# Side-chain swaps in a minibinder against a putative restriction endonuclease domain-containing protein

The target is a bacterial putative restriction endonuclease domain-containing protein.

Target sequence: MNSMMNADTVLSPEELSLLWADLAGNDQLPDWYELTEHGELIMSPRTETRHQRLCTQIALQLQTQLGGEAVIEVAVLTTTAGIRVPDVIWMPESDWQKIASPEHLLEAPPLVVEVLSPDNRSKEINHKTQAYLASGVKEVILIGLAGTIEYVHQDGVCATSIFNLNLTLPSQLFS

Starting binder: EDIEVYVEVDDDDDDDDYDWYKLIVLYRDGGKLRPRVFRIAARDKARFESLAEKARRASSINEVYALVKEFFQ

A model of the two together, with the target as the first chain:
Amino acid sequence: MNSMMNADTVLSPEELSLLWADLAGNDQLPDWYELTEHGELIMSPRTETRHQRLCTQIALQLQTQLGGEAVIEVAVLTTTAGIRVPDVIWMPESDWQKIASPEHLLEAPPLVVEVLSPDNRSKEINHKTQAYLASGVKEVILIGLAGTIEYVHQDGVCATSIFNLNLTLPSQLFS
Amino acid sequence: EDIEVYVEVDDDDDDDDYDWYKLIVLYRDGGKLRPRVFRIAARDKARFESLAEKARRASSINEVYALVKEFFQ
């Protein structure tokens, strides 16, 4: 097994950030990608309009119910799963005001939402979710293909949000 | 020739709509041999194999990035 062909090495957060910045300067890359903790580029098909509509609805409801700002497809540096791009993140205004520059790579927004798609694998979703929580994310919301909603915390899956959210997602956007 | 390309199939039962592939590219950067691994979701094995064949003919890692970008368009 050749060490150059087997990228089992886990990159430090600093190494990942440097790689991310290098990739961001390259206009030959697709618009969307993630990095694993080994620096592997994860690429998948463009999201469908239905998925984009769901993300928009979620972001609007987060802002309406919690204030602050919700943003779609913002990269998050995790401690254990590389740099990931969750569908929606939310932060209170006070957290946004702490961002020093427009190029700041977010580390632990309080709330992350993942809207699952057919190309998602259960093992990878679990890996990302645990990495978000380990990085300091307070709640991960998983929106299933059939419209199920799970609230995941460090101590397990709950039926309700720690932010007291009442998400109402249009049933016609689910298959 | 500064590019070597390898392919792995990651056939996961969790998602029957897509198969996942690894495209492993060894390329030279400033005299150092470096890996770039792409993990790619695709519905069509033949289309992924065409990408891999094109990548084997690339002369730089940037050509491979462009090929992958085109694959998802």
């Amino acid at each position: 097994m050749n060490s150059m062909m087997n990228a089992d090495t886990v990159l430090s957060p600093e190494e990942l950030s440097l790689l991310w910045a290098d990739l961001a300067g390259n206009d030959q890359l697709p618009d969307w990608y993630e990095l694993t903790e080994h620096g592997e580029l994860i690429m998948s098909p463009r999201t469908e309009t239905r998925h984009q509509r769901l993300c928009t609805q979620i972001a609007l409801q987060l802002q309406t119910q919690l204030g602050g700002e919700a943003v779609i497809e913002v990269a998050v540096l995790t401690t254990t799963a590389g740099i990931r791009v969750p569908d929606v993140i939310w932060m209170p205004e006070s957290d946004w005001q702490k961002i020093a520059s427009p190029e700041h790579l977010l580390e632990a927004p309080p709330l992350v939402v993942e809207v699952l798609s057919p190309d998602n694998r259960s093992k990878e979703i679990n890996h990302k979710t645990q990495a978000y929580l380990a990085s300091g994310v307070k709640e991960v919301i998983l929106i299933g293909l059939a419209g199920t909603i799970e609230y995941v915390h460090q101590d397990g899956v709950c039926a309700t949000s720690i932010f007291n959210l009442n998400l109402t997602l249009p049933s016609q956007l689910f298959s | 020739e500064d590019i070597e390309v390898y392919v792995e199939v990651d056939d996961d039962d969790d998602d029957d709509d897509y198969d996942w592939y690894k495209l492993i590219v060894l390329y030279r950067d400033g005299g150092k041999l470096r890996p770039r691994v792409f993990r790619i979701a695709a519905r069509d094995k033949a289309r992924f194999e065409s990408l891999a064949e094109k990548a084997r003919r690339a002369s730089s890692i940037n050509e491979v990035y462009a090929l992958v970008k085109e694959f998802f368009q």

Nothing here was measured: all structures and effects on binding are model predictions.

## The second helix and the acidic loop

One would expect the Tyr6Glu + Tyr65Phe + Lys69Arg variant to bind more weakly than the parent sequence, here the starting binder. In the binder's second helix, position 65 loses its hydroxyl and its contact with target Asn26, while position 69 moves its backbone-directed hydrogen bond from target Asp27 to Leu29. Position 6 makes no lasting contact either way. No single swap can be blamed.

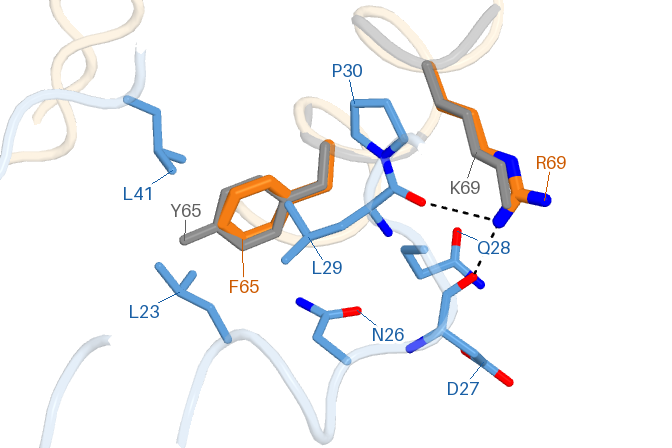
Lys69Arg and Tyr65Phe near target Asn26, Asp27, Gln28, Leu29 and Pro30, with old side chains gray, new ones orange and target residues blue. Only one of the repeated predictions is pictured each time, with dashes for its possible hydrogen bonds; the text follows the consensus of the predictions, so the two can differ.

The binder is altered by Asp10Lys, and its predicted grip loosens. Asp10, in the binder's acidic loop, forms a salt bridge with target Arg121, which a positive lysine cannot replace. Binder Asp12 also lets go of that arginine, and binder Trp20 loses its hydrogen bond to the target's Asp119 backbone. Negative charge appears to help anchor this region.

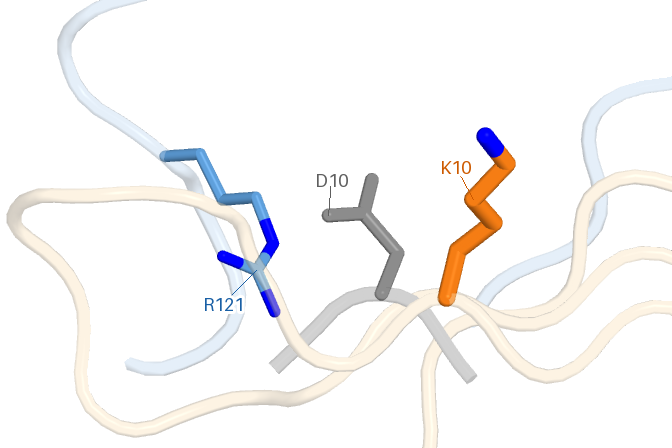
Asp10Lys beside target Arg121.

## The strands and their neighbors

The modeled complex suggests that Trp20Met greatly loosens binding. Trp20, on the binder's second strand, lies against target Ile42 and Arg121 and hydrogen-bonds to the Asp119 backbone. Methionine, with neither a broad ring nor a side-chain donor, keeps only the Arg121 contact. Tryptophan probably suits this site because it supplies both.

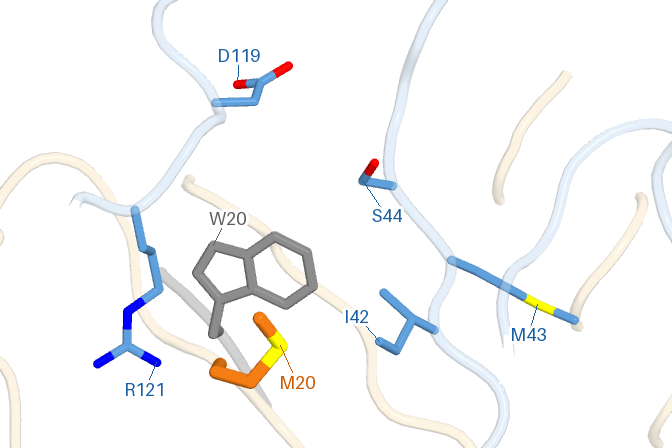
Trp20Met among target Ile42, Asp119 and Arg121.

One would expect Leu33Val + Phe38Lys + Tyr65Val to bind far more weakly than the parent sequence. In the parent, binder Leu33 touches target Met4, Phe38 covers target Leu41 and Met43, and Tyr65 meets target Asn26, Gln28 and Leu29. Shrinking side chains and placing a charge against a hydrophobic patch could both hurt, but the variant has no reliable modeled placement from which to read new contacts.

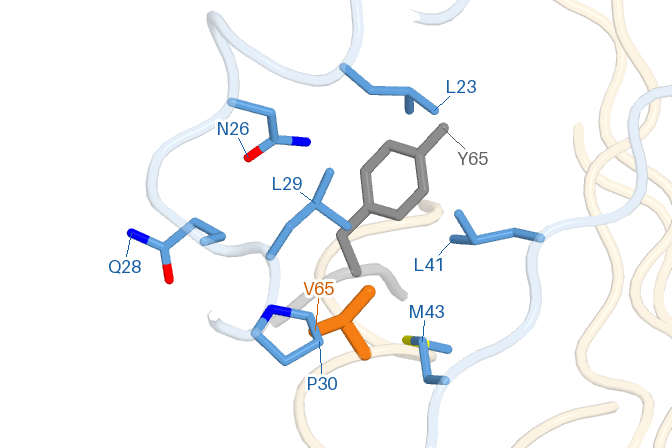
Tyr65Val near target Asn26, Gln28 and Leu29.

With Arg39Tyr + Lys69Arg + Phe72Arg, the binder's computed grip slackens. Binder Arg39 normally pairs its backbone with target Leu41 and Met43 and forms a salt bridge with Glu40. The variant docks differently, with Tyr39 hydrogen-bonding to target Asp22. Neither new arginine holds the target steadily, whereas Phe72 rested on target Met43, Ser44 and Pro45. The changed docking obscures each swap's share.

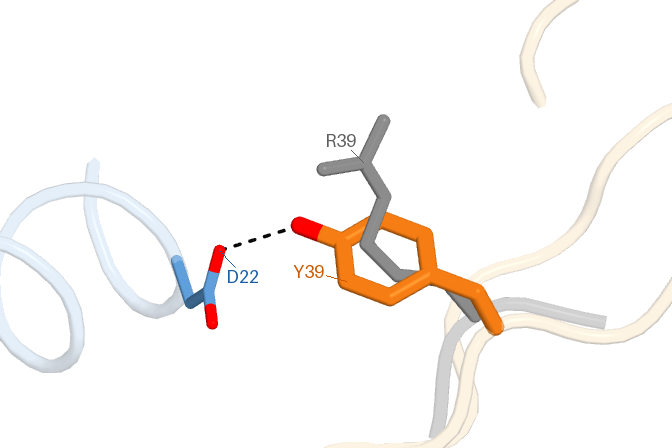
Arg39Tyr beside target Asp22, with the old binder superimposed on the new pose.

The model suggests that Val37Trp sharply weakens binding. On the binder's third strand, tryptophan keeps valine's contact with target Glu40 and backbone bond to Leu41, and also reaches Asn6 and Ala7. Binder Arg39 loses touch with target Thr36. These contacts do not explain so large a drop, though the bulky ring may strain the strand pairing.

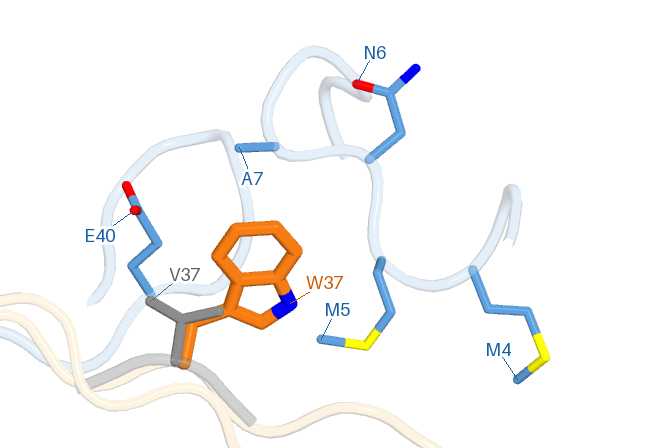
Val37Trp near target Asn6, Ala7 and Glu40.

The Arg36Gln + Phe38Gln + Ala66Gln variant is expected to bind less tightly than the parent sequence. Binder position 36 still meets target Leu41, and position 66 still only grazes target Gln28. Polar Gln38, however, scarcely reaches target Leu41 and Met43, and binder Tyr18 and Trp20 lose contacts too. Losing the hydrophobic ring is a plausible cause, although it is not isolated.

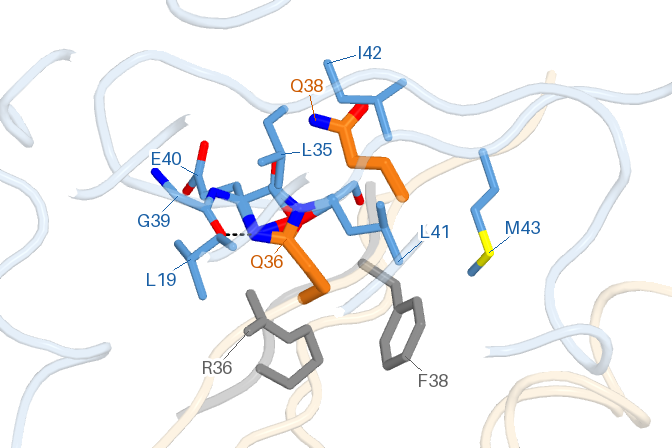
Arg36Gln and Phe38Gln beside target Leu41 and Met43.

The binder is altered by Tyr6His + Arg39Lys + Lys69Glu, leaving its predicted grip about as it was. Lys39 retains the backbone bonds to target Leu41 and Met43 without the Glu40 salt bridge. Glu69 touches only target Pro30, and His6 makes no steady contact. The lost interactions seem dispensable, or are offset by gains such as a salt bridge from binder Asp12 to target Lys123. The parent sequence is kept.

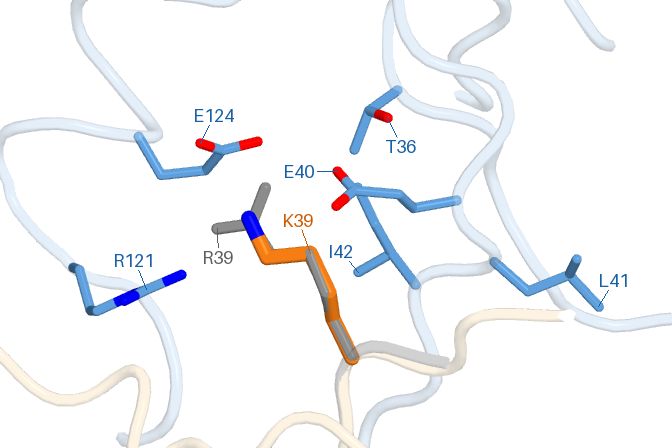
Arg39Lys near target Glu40, Ile42 and Arg121.

The modeled complex suggests that Ile24Val + Arg39Val + Ala66Gly hardly changes binding, so the parent sequence stays. Val24 settles against target Met5, and Gly66 remains at the fringe. Val39 preserves the backbone pairing and the contact with target Ile42, shedding both the Glu40 salt bridge and an unfavorable closeness to target Arg121. The backbone at position 39 apparently matters more than the charge.

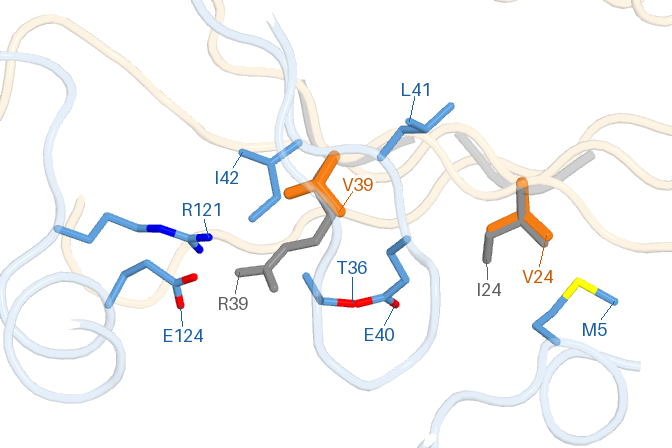
Arg39Val and Ile24Val with target Met5, Glu40, Ile42 and Arg121.

## The loop facing target Pro118 and Asp119, and surrounding sites

One would expect Tyr6Trp + Tyr18Phe + Lys69Glu to bind much more weakly than the parent sequence. Without its hydroxyl, binder position 18 keeps target Pro45 and Asp119 but loses Pro118. Trp6 picks up target Met1, and Glu69 again touches only target Pro30. Since Lys69Glu was tolerated earlier, suspicion falls on the other swaps or the combination.

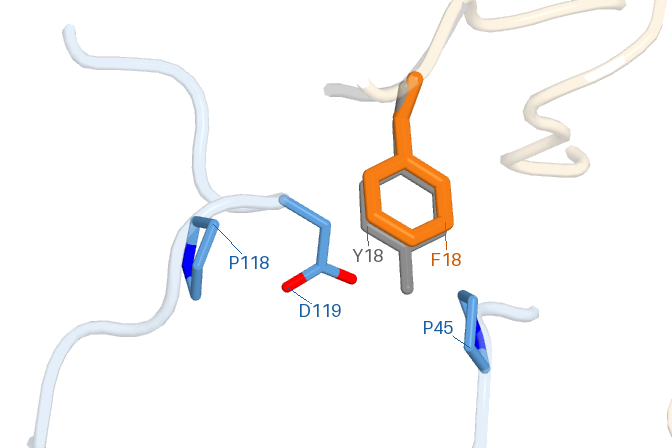
Tyr18Phe among target Pro45, Pro118 and Asp119.

The binder is altered by Asp15Ala, which tightens its predicted grip. Binder Asp15 only skims target Pro118, Asp119 and Asn120, whereas alanine nestles against Asp119. Binder Asp14 gains hydrogen bonds to target Ser122, and binder Asp12 bridges to target Lys123. Removing a negative charge beside a target aspartate probably lets the loop settle closer. This variant becomes the parent sequence.

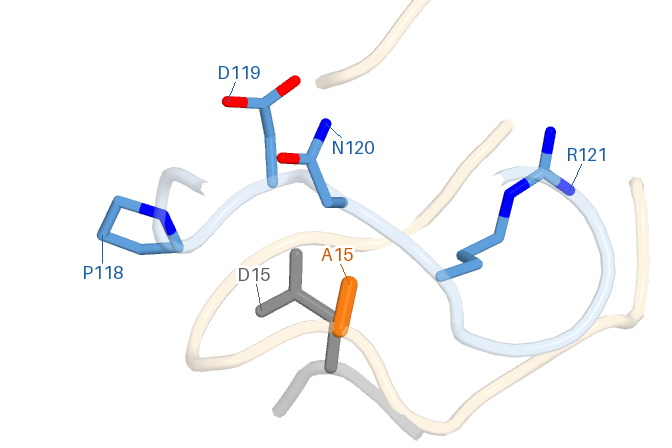
Asp15Ala near target Pro118, Asp119 and Asn120.

Modeling suggests that Ile24Thr + Leu33Phe + Val68Gly greatly loosens binding relative to the new parent. Thr24 keeps target Met5 but loses Met1, Phe33 leaves target Met4, and Gly68 has no side chain to cover target Met43. Binder Arg36 also disengages from target Gly39 and Leu41. Reduced hydrophobic contact is a likely cause, and glycine may also destabilize the helix.

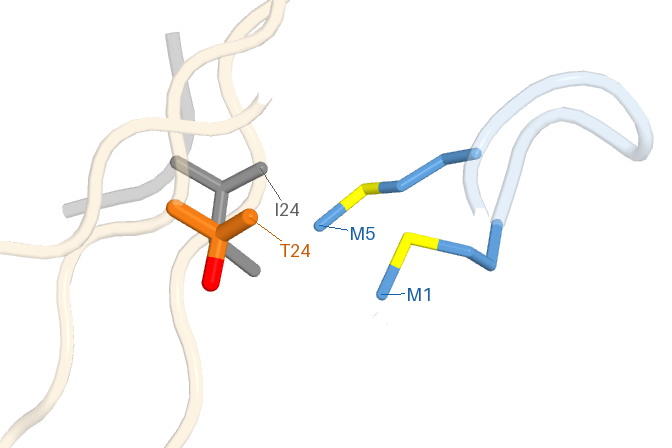
Ile24Thr beside target Met1 and Met5.

One would expect weaker binding from Trp20Tyr + Val37Ile + Phe72Leu than from the parent sequence. Ile37 and Leu72 preserve their predecessors' contacts. Tyr20 still hydrogen-bonds to the target's Asp119 backbone and touches Arg121, but misses Ile42 and Met43, while binder Ala15 and Asp16 lose their hold. The smaller ring may be responsible, consistent with the methionine result.

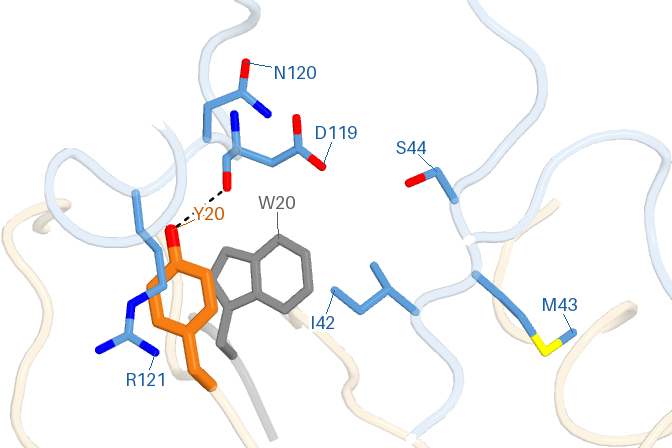
Trp20Tyr near target Ile42, Met43, Asp119 and Arg121.

With Asp16Ile + Pro35Arg + Ala66Gly, the binder's computed grip tightens. Ile16 keeps the backbone bond and contact with target Pro118, now offering a nonpolar side chain to that nonpolar ring. Position 35, on the third strand, moves from target Met5 to Ala7, and arginine restores the backbone NH that proline lacks. Gly66 only brushes target Gln28. Either of the first two swaps could help, but neither is isolated. All three enter the parent sequence.

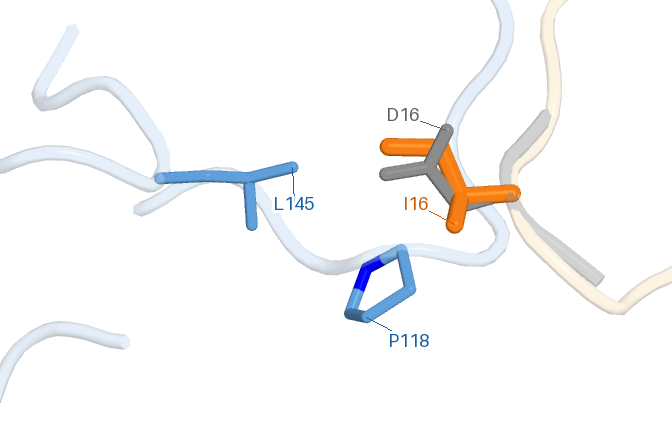
Asp16Ile beside target Pro118 and Leu145.

## Around target Met43 and Pro45

The modeled complex suggests that Phe72Leu leaves binding essentially unchanged, and the swap is not adopted. Near the end of the binder's second helix, leucine keeps target Met43 and trades Ser44 and Pro45 for Pro30. A sizable hydrophobic side chain seems sufficient here, with or without a ring.

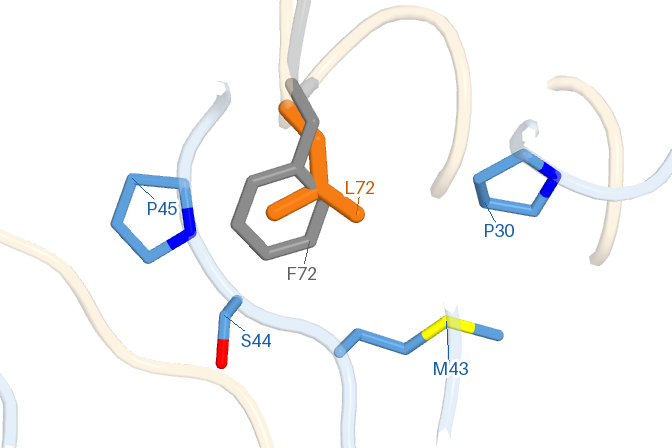
Phe72Leu among target Pro30, Met43, Ser44 and Pro45.

One would expect Tyr18Lys to bind far more weakly than the parent sequence. Lysine gains a salt bridge with target Asp119 and still touches Pro45, but loses Pro118. Binder Ile40 and Ala41 also slip off target Met43 and Pro45, respectively. An exposed ion pair apparently cannot replace tyrosine's fit between the prolines, which phenylalanine also failed to reproduce.

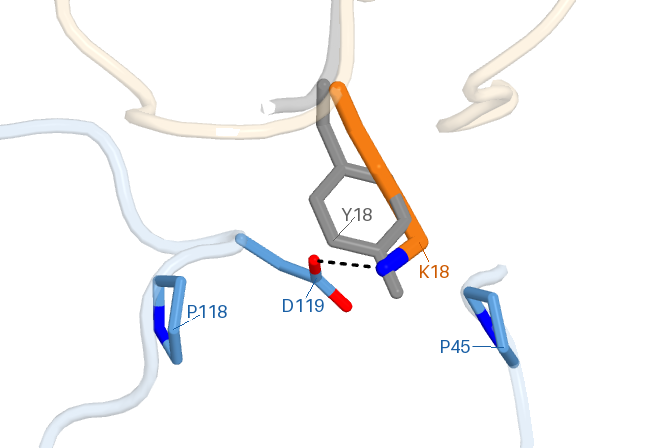
Tyr18Lys among target Pro45, Pro118 and Asp119.

The binder is altered by Glu8Asp + Asp10Asn + Ala41Gly, and its predicted grip loosens greatly. Asp8 loses a marginal contact with target Met4, and neutral Asn10 forfeits the salt bridge to target Arg121. Gly41 keeps its backbone bond to target Met43 but no longer touches Pro45. Binder Ala15, Tyr18 and Trp20 lose contacts as well. The result echoes Asp10Lys, although glycine may contribute.

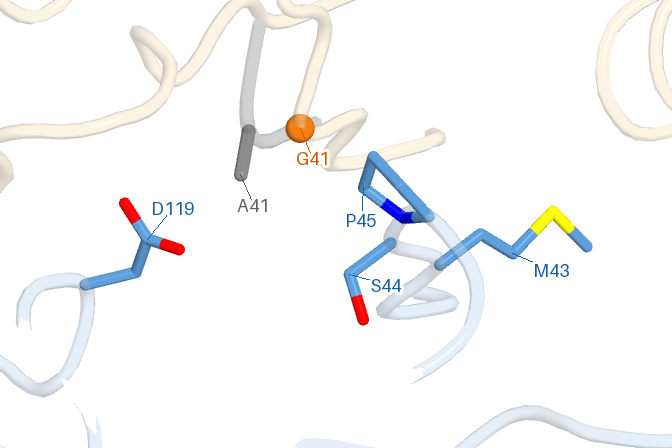
Ala41Gly near target Met43 and Pro45.

## What the target favors

The best design carries Asp15Ala + Asp16Ile + Pro35Arg + Ala66Gly. It is predicted to bind far better than the starting binder, with a confidently modeled interface.

Final binder: EDIEVYVEVDDDDDAIDYDWYKLIVLYRDGGKLRRRVFRIAARDKARFESLAEKARRASSINEVYGLVKEFFQ

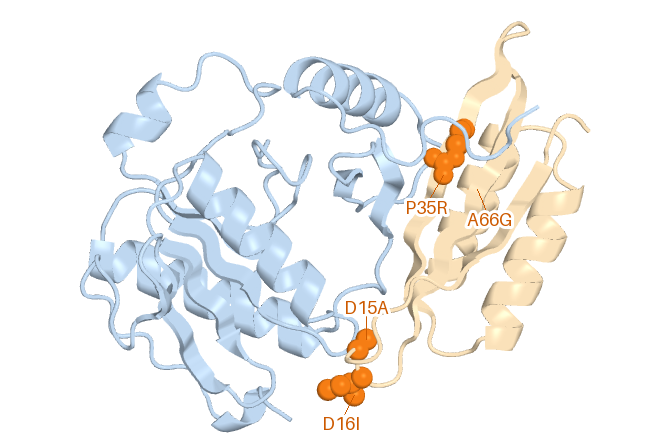
The final complex, with the target pale blue, the binder pale orange and side chains that differ from the start as orange spheres.

The predictions favor a binder strand whose positions 37, 39 and 41 pair through their backbones with target Leu41 and Met43. Position 37 suits a compact side chain such as valine, while 39 tolerates arginine, lysine or valine. Hydrophobic residues at binder positions 38, 68 and 72 cover target Met43, with phenylalanine or leucine serving at 72. The evidence for 38 and 68 comes only from combined swaps.

Against target residues 118 to 122, the predictions favor binder Trp20, Tyr18 and a negative charge at position 10 facing target Arg121. They also favor small, neutral alanine at 15 and, less certainly, isoleucine at 16. They disfavor replacing Trp20 or Tyr18, removing the charge at 10, putting tryptophan at 37, and leaving the target's Leu41 and Met43 patch facing polar residues or glycine.